The target is an AbiEi antitoxin C-terminal domain-containing protein from the TACK group of archaea, possibly just one domain of it. Its binding site combines a largely hydrophobic loop with neighbouring strands and helices bearing methionines, leucines and arginines.

Target sequence: MHLHEIREALESSGRLVFDVKQISVLLGVPRSHAKVYAARLVSKNWAWRPRRGIIALTEDEFVLATQLVEPSYISMHSALYLHGILDQVPAFIECVTTRQSLNLREIGICYRRISPVIFFGYSRLDRQKSYVHVAAPEKAVLDMVYFGYQPPNDVELDLNMLRRMADRFSLLDSPRARRVARWVRKLAD

The starting minibinder, 65 residues long: MDELFSNKEATGNVTLEELLEVDKIAKYIAEEAAKILGGTEDEIEDAILQLEYEMVQEIKKEKKQ

Co-folded model of the target and the binder:
Amino acid sequence: MHLHEIREALESSGRLVFDVKQISVLLGVPRSHAKVYAARLVSKNWAWRPRRGIIALTEDEFVLATQLVEPSYISMHSALYLHGILDQVPAFIECVTTRQSLNLREIGICYRRISPVIFFGYSRLDRQKSYVHVAAPEKAVLDMVYFGYQPPNDVELDLNMLRRMADRFSLLDSPRARRVARWVRKLAD
Amino acid sequence: MDELFSNKEATGNVTLEELLEVDKIAKYIAEEAAKILGGTEDEIEDAILQLEYEMVQEIKKEKKQ
């Protein structure tokens, strides 16, 4: 396969971030061949390695973030930035996952683990001919409260959605989840 | 059903009732271990979440059969 054909086949998947197994499945080749194709893409500067065993066909940090570790979604300040609610570019792209928490300082992406009970409240957003997963503004704010951040004061939120989402957090027997419930109750007062 | 409330990507076909039971069991195990071994609140929370992840993966495997 020529490198242009390899790149086009990978891009047609809608993904821009791949491990060796994903390349092997997408191209229908053994893992040994997938490793060689990954190395050729990197040597030609058509891809780069954000981590060992992973190649990316994009430099877009937001696309990278929710394809590098799965399942994950962008949340908190980074989600509010993507929604145009905050103007300040985040220092780190803030993600939530059910996988192990991970701080990738060299590429500016941070993953914080939550229970699958509260892993919800995000949607797929088209970006750079690919996709990201991004929390709705209400869920981004609730994730901030859950992790002990102060939410922004002037964010206009759908209060009914916020309460519905907070009800899910109340199902957890956790100090962080109880903090969310208390915070939402105080808004209604 | 509202798509925002789906957690299918994390849980597959594991139900909310199963998740809540898993959370209770994971919490009990982690807190009992902490009485013996010690641990900060953050370490206990991390243990709960890891146990929960592992138990959910096992339930998903059983349901695929």

All structures and binding changes here are computed, not measured.

## Glutamine in place of Glu9

Glu9, in the binder's N-terminal loop, hydrogen bonds to the target's Tyr122. How would a design with glutamine fare? Likely better than the start, and it becomes the current lead. The hydrogen bond remains, so shedding the negative charge may be what helps.

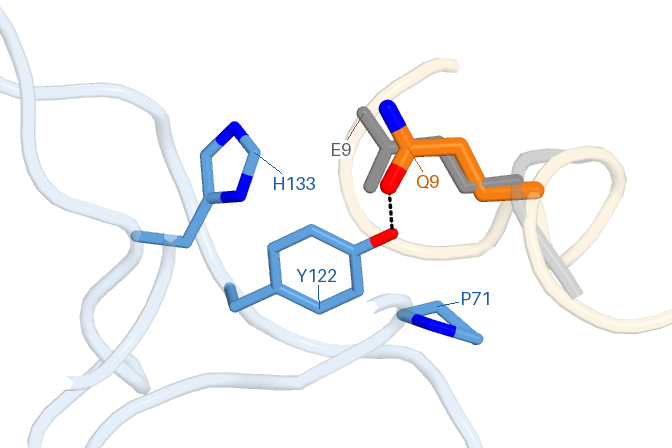
Glutamine (orange) in place of Glu9 (gray), with target residues Pro71, Tyr122 and His133 (blue). Throughout, dashed lines are the polar contacts of just the one model drawn; the text follows the consensus of the predictions, so the two can differ.

## Phenylalanine in place of Leu4

The binder's Leu4 pairs its backbone with target Gly121 and nestles against Tyr122, Met161 and Met165. Would phenylalanine destabilise the complex? No, predicted stability stays about the same, and leucine is kept. The ring retains those contacts and adds target Ala136, suggesting room for either side chain.

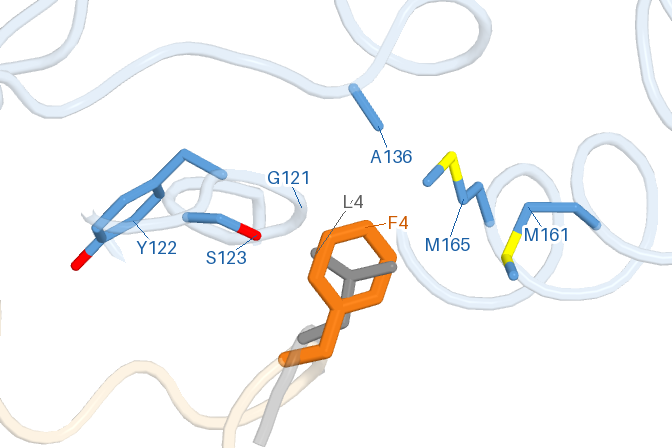
Phenylalanine in place of Leu4, with target Gly121, Tyr122, Ala136 and Met161.

## Arginine in place of Asp23

Asp23, on the binder's first helix, rests against target Leu172. Does arginine leave affinity unchanged? No, predicted affinity rises, making this the current lead. Arginine hydrogen bonds to Leu172's backbone, plausibly thanks to its long reach, and binder Gln9 gains contacts with target Pro71, Ser72 and Phe119.

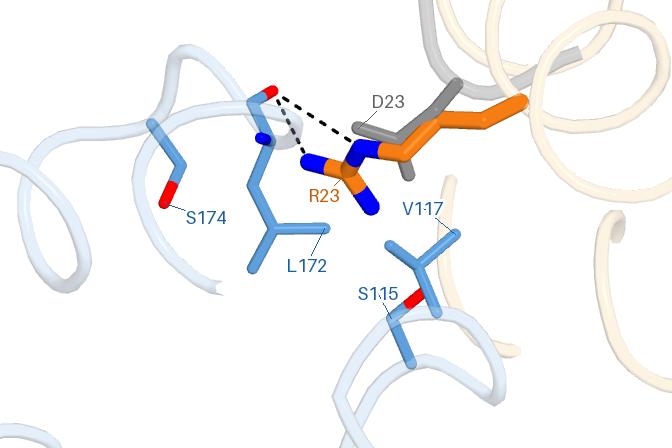
Arginine in place of Asp23, with target Val117 and Leu172.

## Phenylalanine in place of Leu4, alongside Arg23

Binder Leu4 still touches target Gly121, Tyr122, Met161 and Met165. How would phenylalanine fare now? Likely on par with the current lead, so leucine stays. The ring trades Met165 for Ala136 on the target, apparently an even exchange.

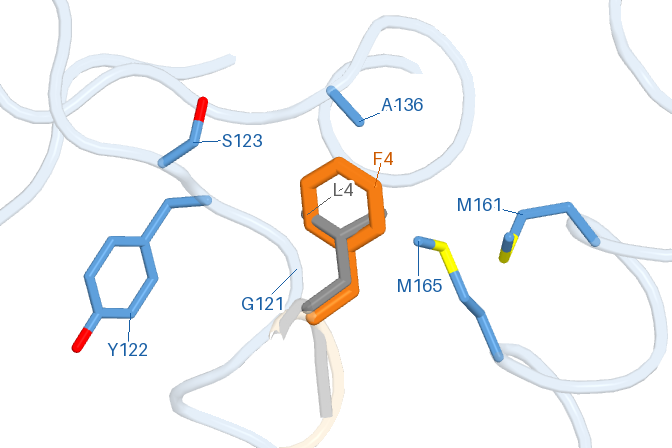
Phenylalanine in place of Leu4, with target Ala136, Met161 and Met165.

## Asparagine in place of Asp42

Asp42, on the binder's second helix, forms a salt bridge with target Arg176. Would you expect asparagine to destabilise the complex? No, stability likely holds, and the current lead stands. The neutral amide only grazes Arg176, suggesting the bridge contributes little.

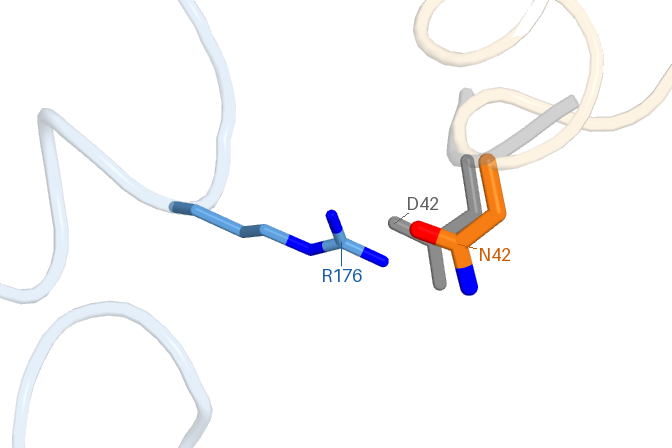
Asparagine in place of Asp42, with target Arg176.

## Serine in place of Gln9

Binder Gln9 touches target Pro71 and Phe119 and hydrogen bonds to Tyr122 and the Ser72 backbone. Does serine leave affinity intact? Yes, predicted affinity is similar, and glutamine stays. Serine keeps only the Tyr122 bond, so a neutral partner for that tyrosine may be enough here.

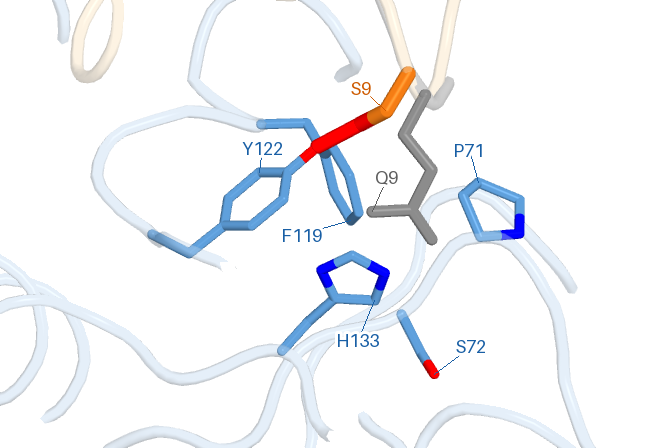
Serine in place of Gln9, with target Pro71, Ser72, Phe119 and Tyr122.

## Isoleucine in place of Phe5

Phe5, in the binder's loop, lies among target Phe120, Met161, Arg164 and Met165. How would isoleucine compare? Likely worse than the current lead. It relocates to target Tyr122, Ser123 and Arg124, pairing backbones with Tyr122, while binder Leu4 loses its own backbone bond. The aromatic ring probably holds the loop in register.

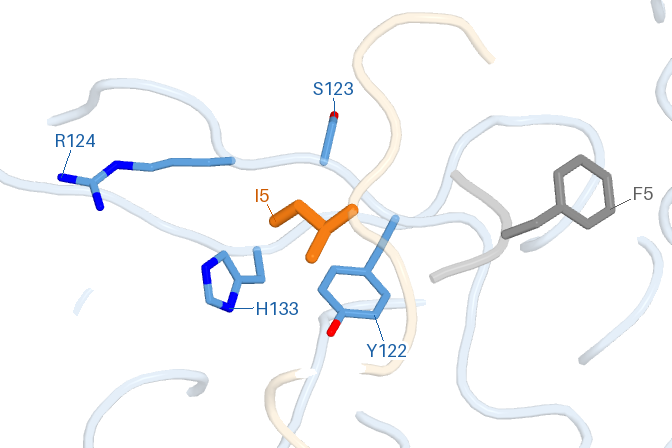
Isoleucine in place of Phe5, with the old binder laid onto the new pose beside target Tyr122, Ser123 and Arg124.

## Phenylalanine in place of Ser6

Binder Ser6 only brushes target Phe119, Phe120 and Tyr122. Would phenylalanine destabilise the complex? Yes, it likely does, and the mutation is dropped. The ring scarcely reaches target Arg168, while binder Leu4 and Phe5 lose packing. Despite new contacts elsewhere, the bulk seems to unsettle the loop.

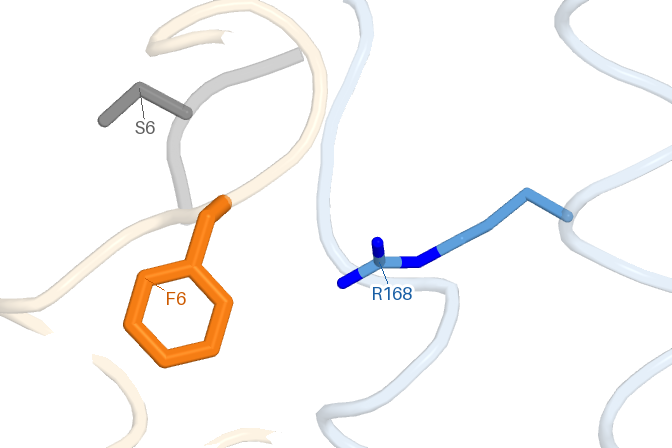
Phenylalanine in place of Ser6, with target Arg168.

## Glutamine in place of Tyr53

Tyr53, on the binder's second helix, leans against target Arg99. Does affinity survive a change to glutamine? No, predicted affinity drops sharply, so tyrosine stays. This design cannot be placed reliably on the target, leaving its contacts unknown. One possibility is that Arg99 needs a broad aromatic face to lie against.

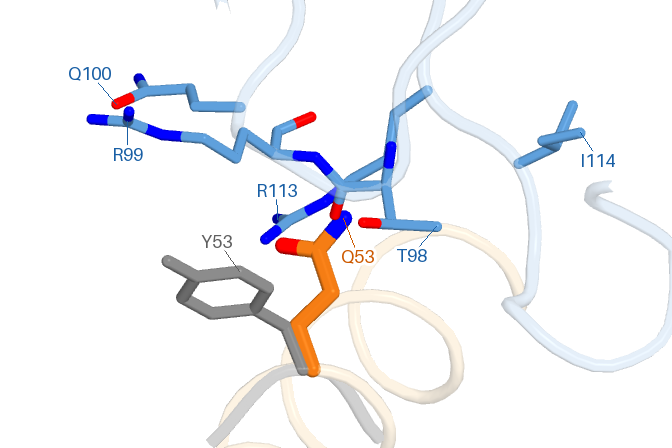
Glutamine in place of Tyr53, laid onto the earlier design's pose beside target Thr98, Arg99 and Arg113.

## Alanine in place of Asp42

Binder Asp42 still pairs with target Arg176. Were the binder to carry alanine there, how would it fare? Likely level with the current lead, which is retained. Alanine makes no consistent target contact, again suggesting a dispensable salt bridge.

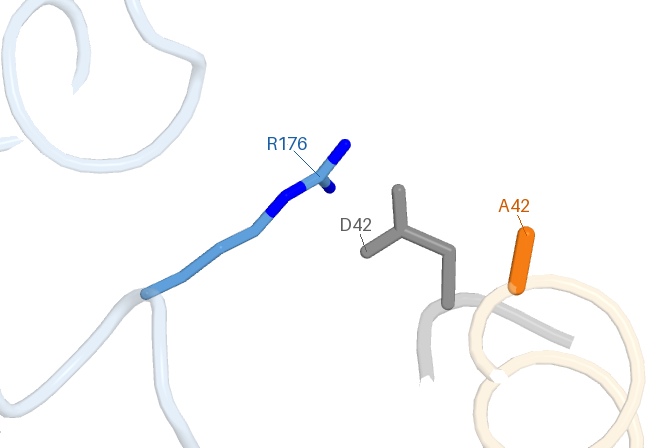
Alanine in place of Asp42, with target Arg176.

## Tryptophan in place of Leu19

Leu19, on the binder's first helix, sits against target Pro116. Would tryptophan destabilise the complex? Yes, the predicted loss is large, and leucine is kept. Tryptophan still touches Pro116, but contacts shift elsewhere, with binder Leu4 losing target Met161 and binder Gln9 losing target Ser72 and Phe119. The larger ring may disturb how the binder seats.

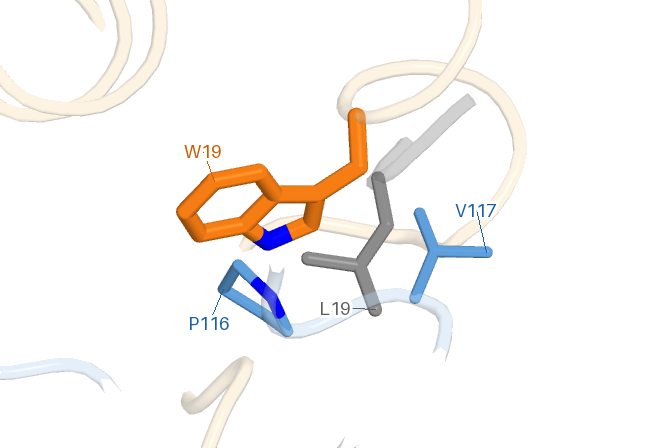
Tryptophan in place of Leu19, with target Pro116 and Val117.

## Tyrosine in place of Ala10

Ala10, in the binder's loop, contacts target Pro71 and Phe119. Does tyrosine preserve affinity? Yes, modelled affinity is about the same, and alanine stays. Tyrosine reaches target Pro116 and hydrogen bonds to Thr98, but binder Gln9 loses contacts, so gains and losses may cancel.

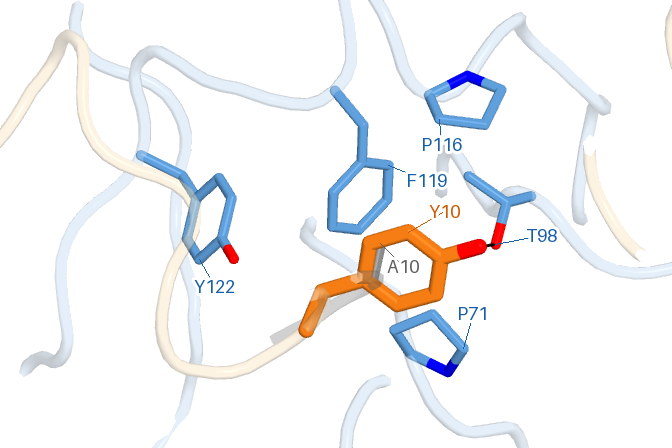
Tyrosine in place of Ala10, with target Pro71, Thr98, Pro116 and Phe119.

## Proline in place of Arg23

Binder Arg23 touches target Leu172 and bonds to its backbone. How would proline fare? Likely far worse than the current lead. It contacts target Val117 and Leu172 but cannot donate a hydrogen bond, and binder Leu20 loses its hold on Val117. Proline probably also distorts the helix.

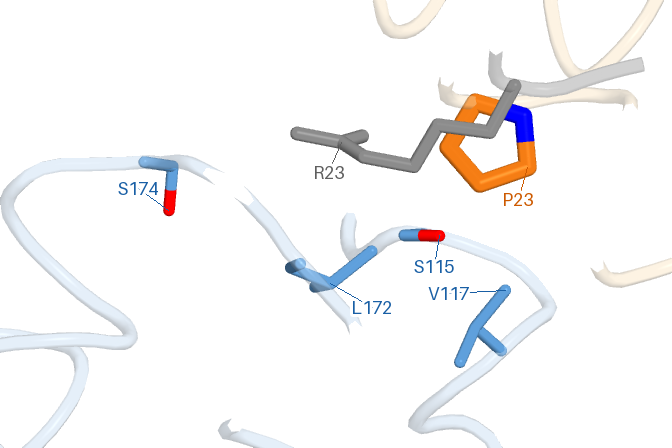
Proline in place of Arg23, with target Val117 and Leu172.

## Arginine in place of Glu41

Glu41, on the binder's second helix, rests on target Pro175. Would reversing its charge with arginine destabilise the complex? No, stability is likely unchanged, and the current lead stands. Arginine hardly meets Pro175, suggesting a peripheral position. Binder Arg23 also loses its bond to target Leu172, perhaps offset by gains such as a salt bridge from binder Asp2 to target Arg164.

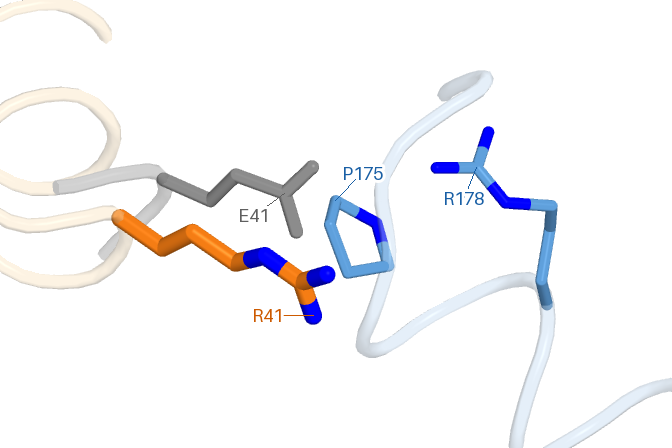
Arginine in place of Glu41, with target Pro175 and Arg178.

## Lysine in place of Arg23

In the current lead, Arg23 retains its hydrogen bond to target Leu172. Does lysine, also positive, leave affinity intact? No, predicted affinity falls steeply, and arginine stays. Lysine touches Leu172 without the bond. Charge alone seems insufficient, and arginine's flat guanidinium group may matter for both shape and hydrogen bonding.

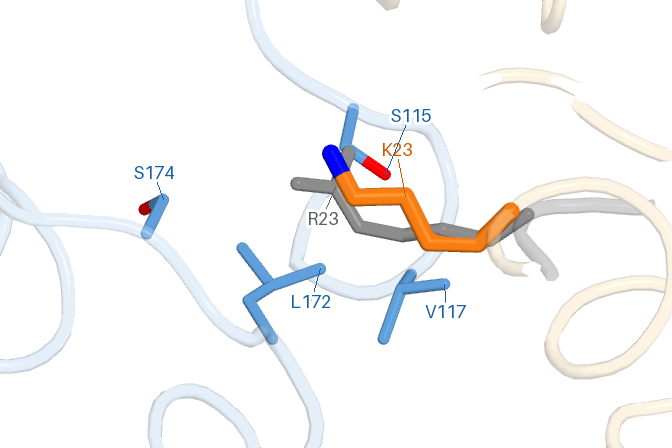
Lysine in place of Arg23, with target Val117 and Leu172.

## Aspartate in place of Asn7

Asn7, in the binder's loop, hydrogen bonds to the backbone of target Pro116. How would aspartate fare? Likely better, and this design becomes the current lead. Aspartate instead lies against target Phe119 and bonds to Tyr122, while binder Gln9 swaps target Phe119 for His133. A carboxylate readily accepts a hydrogen bond from tyrosine, which may explain the gain.

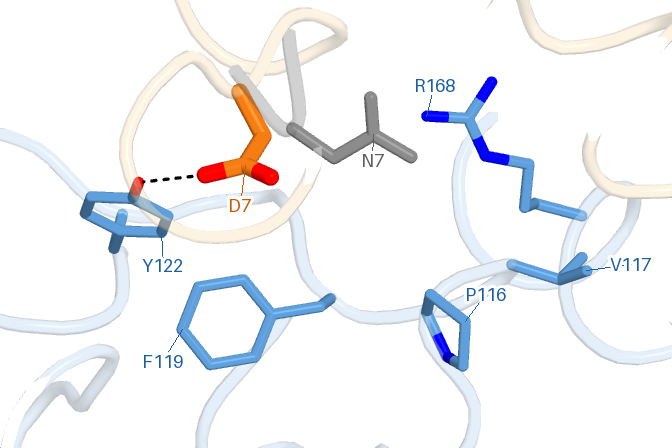
Aspartate in place of Asn7, with target Pro116, Phe119 and Tyr122.

## What this target wants

The best design carries aspartate in place of Asn7, glutamine in place of Glu9 and arginine in place of Asp23, and is predicted to bind far better than the start.

Its sequence: MDELFSDKQATGNVTLEELLEVRKIAKYIAEEAAKILGGTEDEIEDAILQLEYEMVQEIKKEKKQ

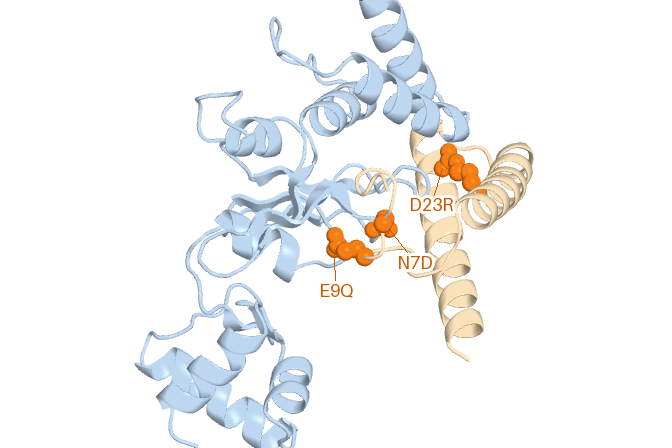
The final complex, with the target pale blue, the binder pale orange and the side chains that differ from the start as orange spheres.

In the binder's loop, the predictions favour an aromatic Phe5 and either leucine or phenylalanine at position 4, against the target's Met161 patch. Target Tyr122 is best served by aspartate at binder position 7 and a neutral polar side chain at 9. On the binder's helices, they favour leucine at 19 against target Pro116, arginine at 23 against target Leu172, and tyrosine at 53 against target Arg99.

Binder positions 10, 41 and 42 tolerate the mutations tried, with no predicted gain. The predictions argue against bulky rings at 6 or 19, lysine or proline at 23, and giving up the aromatic side chains at 5 and 53.